Target, interleukin-1 from an even-toed ungulate: MAHPMLQKYPSYHHIRDSWQMVWVVKGNSLIAVPSSNNVEPVILSLIACRDMEFHEEGKGTPHYMGIKDKNLCLYCTEIQGYPTLQLKEEDIMNLYSKPRGEKHFLFHRSDEGSTVVFQSVSYPGWFIATSSEAGQPVTLTKERGTAKSTNYYLEGGL

Starting binder, a 64-residue minibinder: SNDSILEYFREGNFSAEEMIEILLRKIERKIESGEIGNEEEVSEYMRRLLRFLIEFLEERRRQQ

The two are predicted to dock like this:
Amino acid sequence: MAHPMLQKYPSYHHIRDSWQMVWVVKGNSLIAVPSSNNVEPVILSLIACRDMEFHEEGKGTPHYMGIKDKNLCLYCTEIQGYPTLQLKEEDIMNLYSKPRGEKHFLFHRSDEGSTVVFQSVSYPGWFIATSSEAGQPVTLTKERGTAKSTNYYLEGGL
Amino acid sequence: SNDSILEYFREGNFSAEEMIEILLRKIERKIESGEIGNEEEVSEYMRRLLRFLIEFLEERRRQQ
């Protein structure tokens, strides 16, 4: 393509779970905490993967997920036999620009009513999840609809 | 299928330029895999994808 591109950038969202908790970075983890004047919630960066090879009908379009202004992206890997959510130092636009998708950084984004659900591309059947107990990490779960919520409200969308 | 590509394009919020590049890569991969192998097959597949893209862009424009 010889045409110079205008700047492409992710969409930016405030995120809340079904208990109205927001996310914060603590160390190398995302933690779900109640919203308050003393909390600076993350702003989630989302951009759809351009590699159609990871698209699966009915699962929602694969997206990269990052933390705005922190050069951190959500990443799935196996630790001691279990799919585990991590934060990795990475520029979301570096991931987006690659000709082939980076599978471990990808999540299927699908709508359920007014909420969104994020399923790991690398670990089918494992979803981003938050506990009803405040101050717990954002994790992955294979069991939806139990003590952990997998449904999120996204606000914004620049 | 066409429904799968529609879902992908709607959800990805791609520019027209990006959609063209995605479709070009899809064609390239089908040629490389041998799924389409001769000029007639490539031409017909390209024509279908272009027709689909034009209809999608017209529909998006009407919704603005």
């Amino acid at each position: 393509m010889a045409h110079p591109m205008l700047q492409k950038y992710p969409s930016y969202h405030h995120i809340r779970d079904s208990w109205q908790m927001v996310w914060v970075v603590k160390g190398n983890s995302l933690i779900a905490v109640p919203s308050s004047n003393n909390v600076e919630p993350v702003i989630l960066s989302l951009i759809a993967c351009r590699d159609m090879e990871f698209h699966e009908e009915g699962k929602g379009t694969p997206h990269y997920m990052g933390i705005k202004d922190k050069n951190l992206c959500l990443y799935c890997t196996e630790i001691q036999g279990y799919p585990t959510l991590q934060l990795k130092e990475e520029d979301i636009m570096n991931l987006y620009s690659k000709p082939r998708g980076e599978k471990h950084f990808l999540f299927h984004r699908s709508d359920e009513g007014s909420t969104v659900v994020f399923q790991s591309v690398s670990y089918p059947g494992w979803f981003i999840a938050t506990s009803s107990e405040a101050g717990q990490p954002v994790t992955l779960t294979k069991e939806r609809g139990t003590a952990k919520s997998t449904n999120y409200y996204l606000e914004g969308g620049l | 299928s066409n429904d799968s590509i529609l879902e992908y394009f709607r959800e990805g919020n791609f520019s027209a330029e990006e959609m063209i590049e995605i479709l070009l890569r899809k064609i390239e991969r089908k040629i490389e895999s041998g799924e389409i192998g001769n000029e007639e097959e490539v031409s017909e597949y390209m024509r279908r994808l272009l027709r689909f893209l034009i209809e999608f862009l017209e529909e998006r424009r009407r919704q603005q």

The site is mostly loop. On the target it takes in the stretch from A48 to E57, with M52 as a hydrophobic spot among charged neighbours, plus K8, T61, Y96, P99 and R100. The binder covers it with its first two helices and the loop between them. Nothing here is measured in a lab: every structure and every outcome comes from computation. Edits always refer to binder residues, and each mutant is compared with the reference, meaning the best design so far.

The first mutant, F14->W with E21->K, scores below the starting design. Binder F14, in the connecting loop, rests against target A48 and R50, while E21 on helix 2 has no lasting contact. The mutant cannot be placed reliably on the target. Tryptophan may be too bulky, or lysine may be unwelcome near the target's R50.

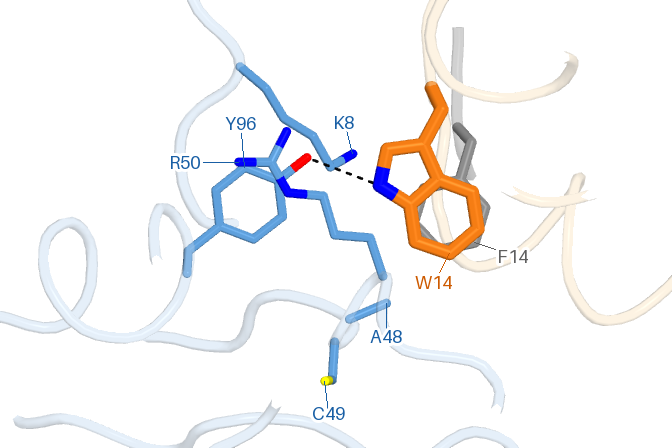
F14->W beside target A48, R50 and Y96, with the old side chain gray, the new one orange and target residues blue. Each close-up shows one of several predicted models, with close polar atoms joined by dashes; the description keeps to bonds found in a majority of the models.

S4->P with E18->Y is predicted to impair binding severely. Binder S4, early in helix 1, hydrogen bonds to target H55 through both backbone and side chain. On helix 2, E18 forms a salt bridge with target K8 and a hydrogen bond with target Y96. Proline lacks serine's hydroxyl and backbone NH, and tyrosine lacks the charge, so either edit could explain why the binding mode becomes uncertain.

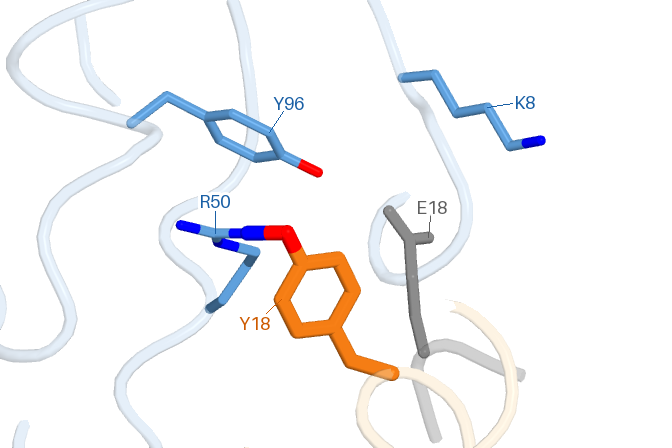
E18->Y with target K8, R50 and Y96.

E11->Q with E18->I scores level with the reference. Q11, on helix 1, keeps the hydrogen bonds to target T61, so these apparently need no charge. I18 gives up its polar bonds and lies against target R50 and Y96, while binder F14 picks up target C49. The new packing may offset the lost bonds.

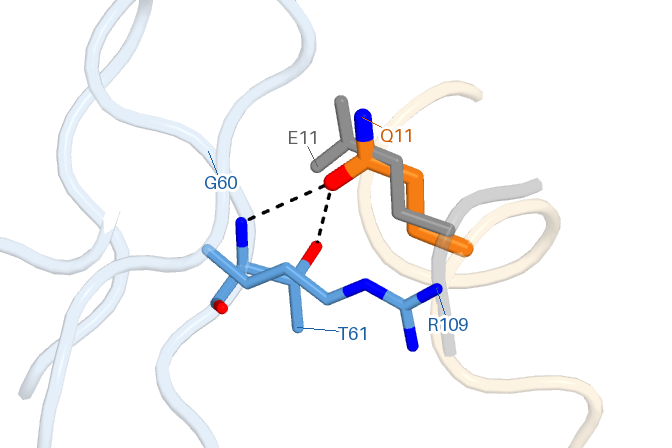
E11->Q with target G60, T61 and R109.

Combining E11->Y and R25->H gives a poorer predicted binder, with no dependable docking position. The first edit puts a ring where glutamate bonds to target T61. The second removes a helix 2 arginine that hydrogen bonds to the backbone of target P99. Either could be responsible.

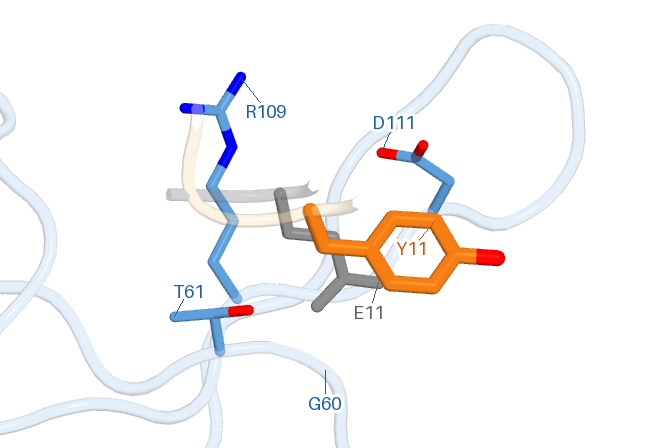
E11->Y with target G60, T61, R109 and D111.

E7->Q alone is predicted to improve binding. On helix 1, E7 hydrogen bonds to the backbone of target G58, whereas Q7 only grazes target T61, so the contacts don't explain the gain. Removing a negative charge near target E57 might help. Q7 joins the reference.

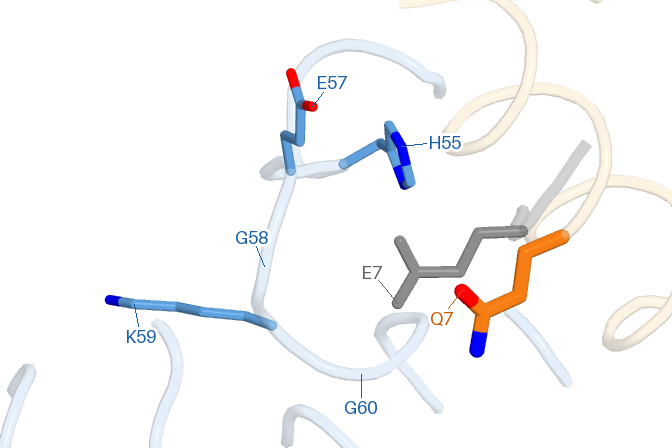
E7->Q with target H55, E57, G58, K59 and G60.

Y8->V scores far below the new reference. Binder Y8 reaches from helix 1 to lie against target M52, H55 and T61, and hydrogen bonds to the backbone of target C49. Valine has neither the reach nor the hydroxyl, and it favors helices less. With this single edit the complex becomes unreliable, which suggests that the tyrosine is an anchor.

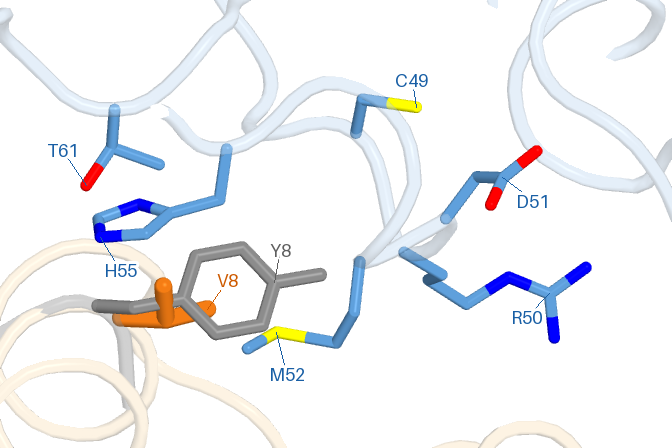
Y8->V with target C49, R50, M52, H55 and T61.

E18->Y, now by itself, makes a much poorer predicted binder. It removes the glutamate that bonds to target K8 and Y96, and no clear binding mode remains. Isoleucine is tolerated here alongside Q11, so lost charge is probably not the whole story, and the ring may simply not fit. This edit could account for the second mutant's result, leaving the effect of S4->P unknown.

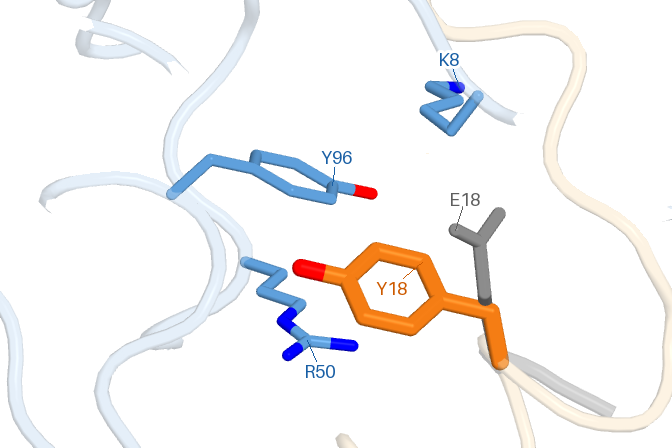
E18->Y overlaid on the earlier design's pose, with target K8, R50 and Y96.

Together, N13->K, E18->R and K26->E are predicted to impair binding sharply. In the reference, the backbone of loop residue N13 bonds to target K8, and K26 on helix 2 leans against target M52. The mutant's placement is uncertain. Plausibly the two new positive charges repel target K8, or E26 repels target D51 and E53.

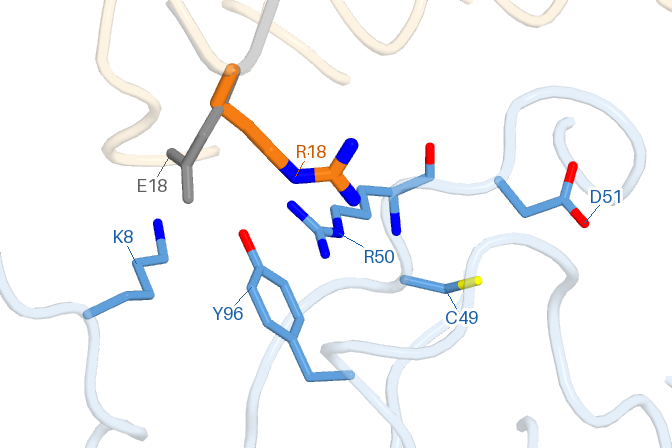
E18->R overlaid on the earlier design's pose, with target K8, R50 and Y96.

E32->K leaves predicted binding essentially unchanged. Binder E32, late in helix 2, forms a salt bridge with target R100, and lysine finds no regular partner. That bridge seems to contribute little, as is common for exposed ones.

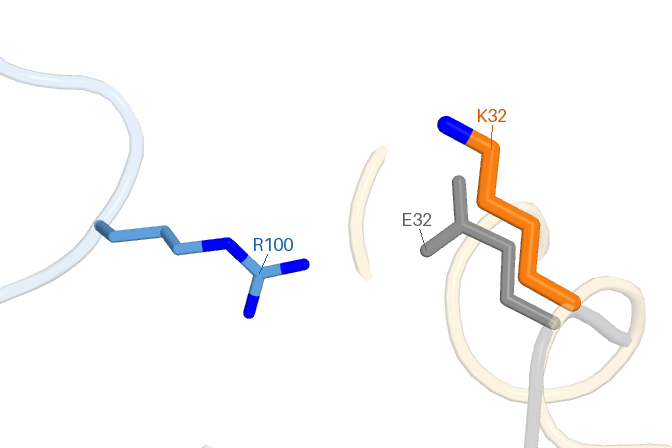
E32->K with target R100.

S33->T also scores on a par with the reference. Neither side chain keeps contact with the target from this spot on helix 2, so the added methyl group presumably has little to act on.

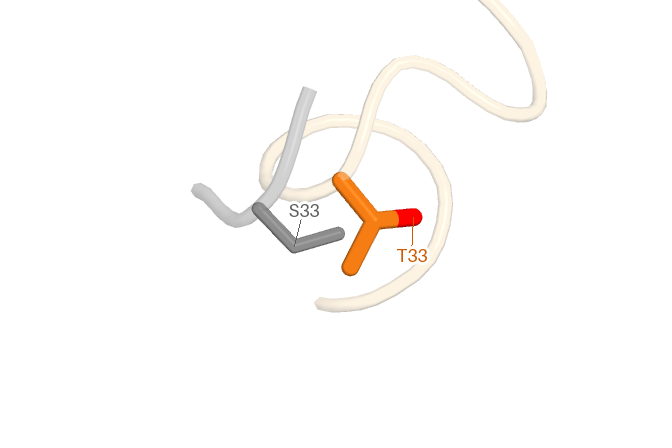
S33->T, with no target residue near enough to draw.

With E11->P and I22->G, the design is a far poorer predicted binder and has no trustworthy position on the target. Proline cannot reproduce E11's side-chain bonds to target T61, and glycine removes the helix 2 side chain that covers target R50 and M52. Both also tend to destabilize helices, so the fold itself may suffer.

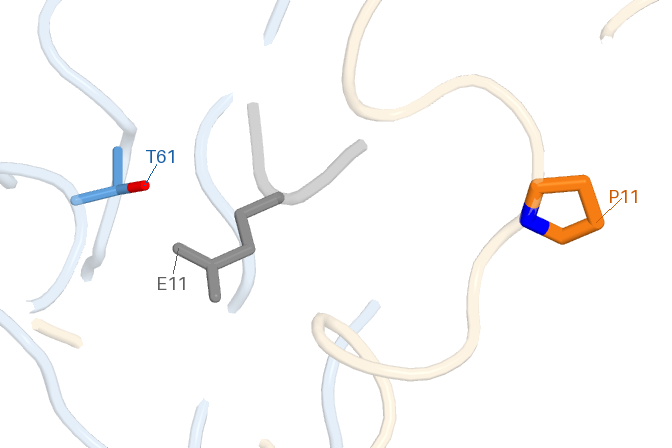
E11->P overlaid on the earlier design's pose, with target T61.

The mutant carrying S1->Q, S4->I and R29->M scores far below the reference. Binder S1 only skims target E57, but S4 hydrogen bonds to target H55, and R29 on helix 2 forms salt bridges with target D51 and E53. Hydrophobic side chains cannot make those bonds, which may be why the docking is unresolved, though the edits can't be separated.

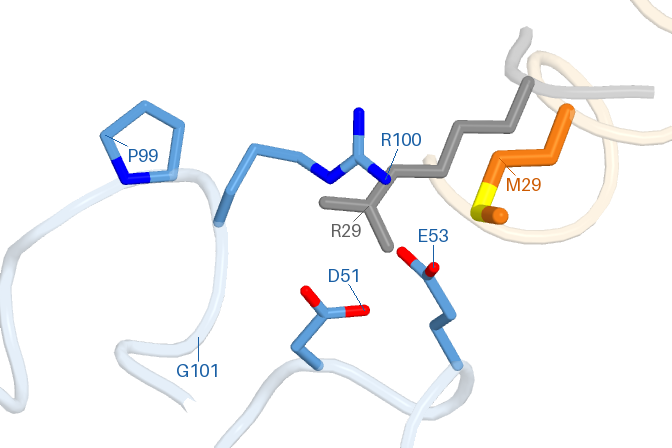
R29->M with target D51, E53, P99 and R100.

E11->D is predicted to improve binding. Aspartate keeps a hydrogen bond and close contact with target T61, but drops the bond to its backbone. The contacts alone don't account for the gain; perhaps the shorter side chain has less flexibility to lose on binding. D11 is carried forward.

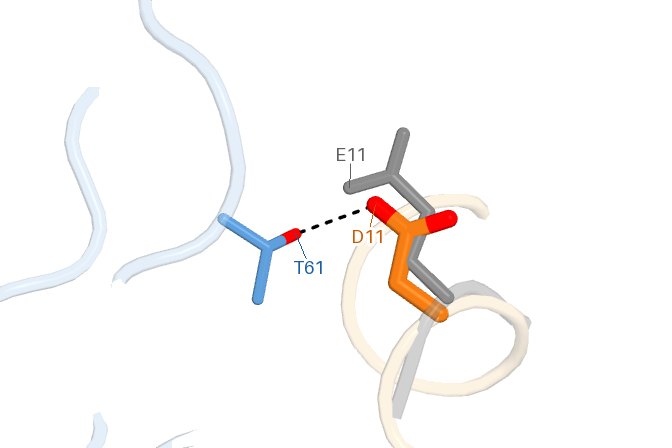
E11->D with target T61.

R25->N with K26->S yields a better predicted binder. N25 keeps arginine's contacts with target P99 and adds a hydrogen bond to target D51. S26 draws back from target M52, only brushing it and E53, while binder F14 gains contact with target Y96. Shedding positive charge near target R50 and R100 may help, but neither edit can be credited alone. Both enter the reference.

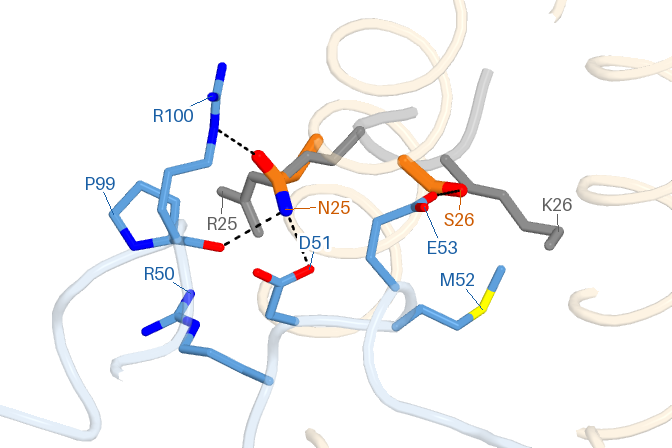
R25->N and K26->S with target R50, D51, M52, E53, P99 and R100.

K30->R with E35->K makes no real difference to predicted binding. R30 preserves the salt bridge from helix 2 to target E53, and K35, in the following loop, adds another where E35 has no stable contact. More positive charge around E53 seems to buy nothing, so the reference stays.

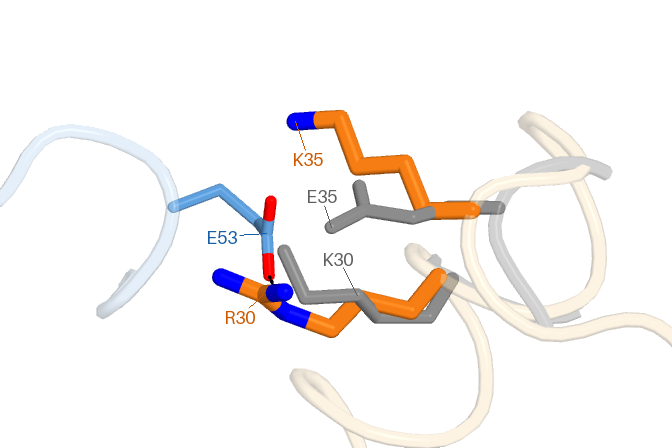
K30->R and E35->K with target E53.

The triple mutant I5->V, L49->H and Q63->E scores above the reference. On helix 1, I5 only grazes target M52 and H55, whereas V5 settles against M52. On helix 3, position 49 stays at the fringe of target M52, and position 63 has no lasting contact either way. Binder S1 loses a hydrogen bond to target E57. The closer fit of valine is a plausible cause, though it isn't isolated. All three edits are kept.

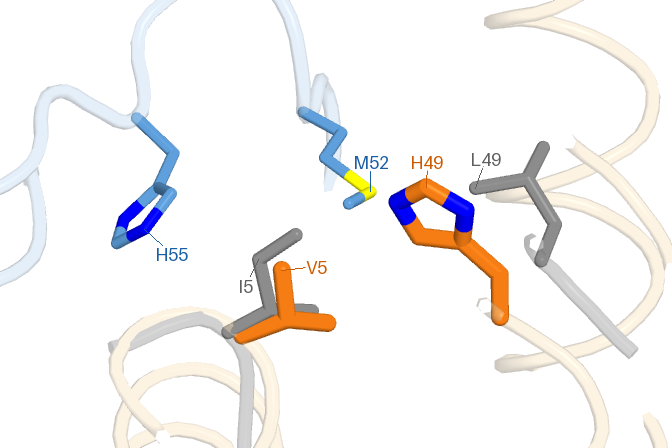
I5->V and L49->H with target M52 and H55.

R29->S, K30->R and G37->K are predicted to impair binding heavily, leaving the binder's placement in doubt. Serine cannot replace R29's salt bridge to target D51 or its packing against target E53 and R100. Since R30 is tolerated in an earlier mutant, suspicion falls on S29 or on the loss of G37, which has no regular target contact but may shape its loop.

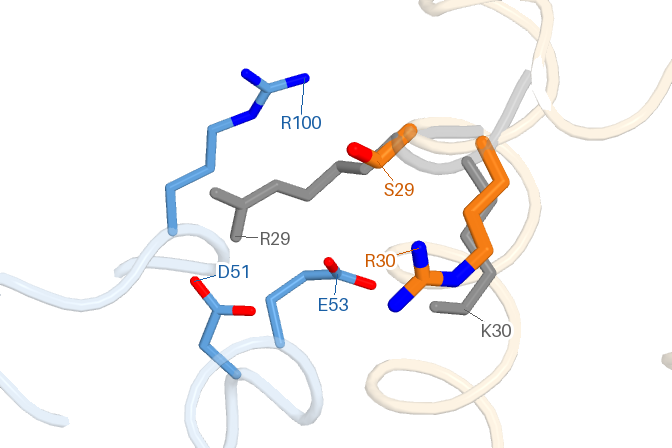
R29->S and K30->R overlaid on the earlier design's pose, with target D51, E53 and R100.

Y45->W scores about the same as the reference. From helix 3, the larger ring makes fuller contact with target M52, but binder N25 loses its hydrogen bond and packing with target P99. The two changes may cancel, and Y45 stays.

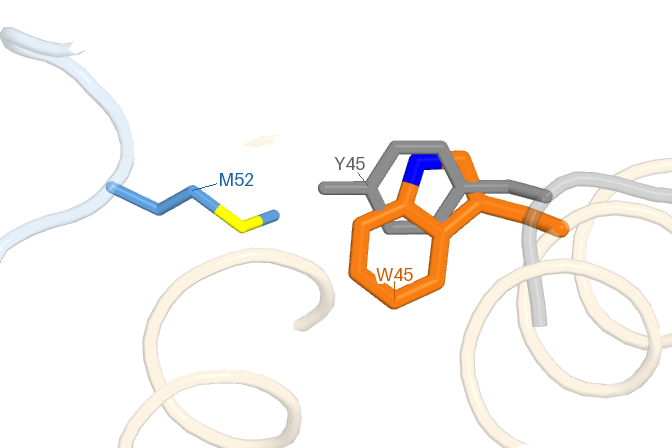
Y45->W with target M52.

The best design carries I5->V, E7->Q, E11->D, R25->N, K26->S, L49->H and Q63->E. It scores far above the start, and its interface is predicted with confidence: SNDSVLQYFRDGNFSAEEMIEILLNSIERKIESGEIGNEEEVSEYMRRHLRFLIEFLEERRREQ

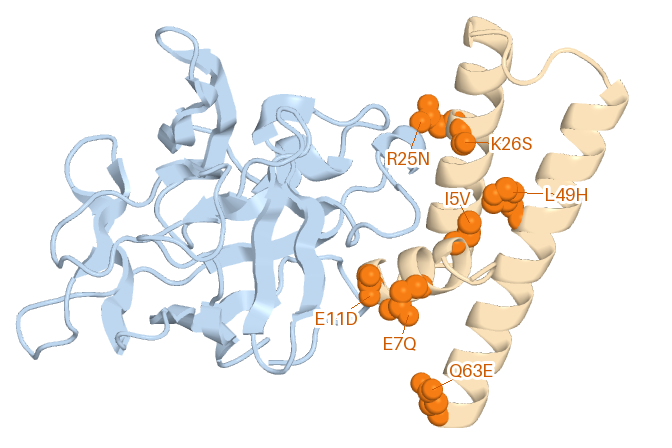
The final complex, target pale blue and binder pale orange, with side chains that differ from the start as orange spheres.

For this target, the predictions favor a hydrophobic cover over its M52, supplied by binder V5, Y8, I22 and L23. Tyrosine at 8 has the clearest support, probably because it both packs and reaches the target's C49 backbone. Binder F14 extends the cover to target R50 and Y96.

Around that core, they favor neutral glutamine at binder position 7, aspartate at 11 against target T61, and asparagine at 25 against target P99, paired with serine at 26. Glutamate suits position 18 near target Y96, though isoleucine appears tolerable. S4 at target H55 and R29 at target D51 look worth keeping, although neither is tested alone.

The predictions argue most clearly against valine at binder position 8 and tyrosine at 18. Less directly, they disfavor proline or glycine in the contacting helices and new positive charge near target K8 and R50. Salt bridges at the rim, from binder positions 32 and 35, appear to matter little.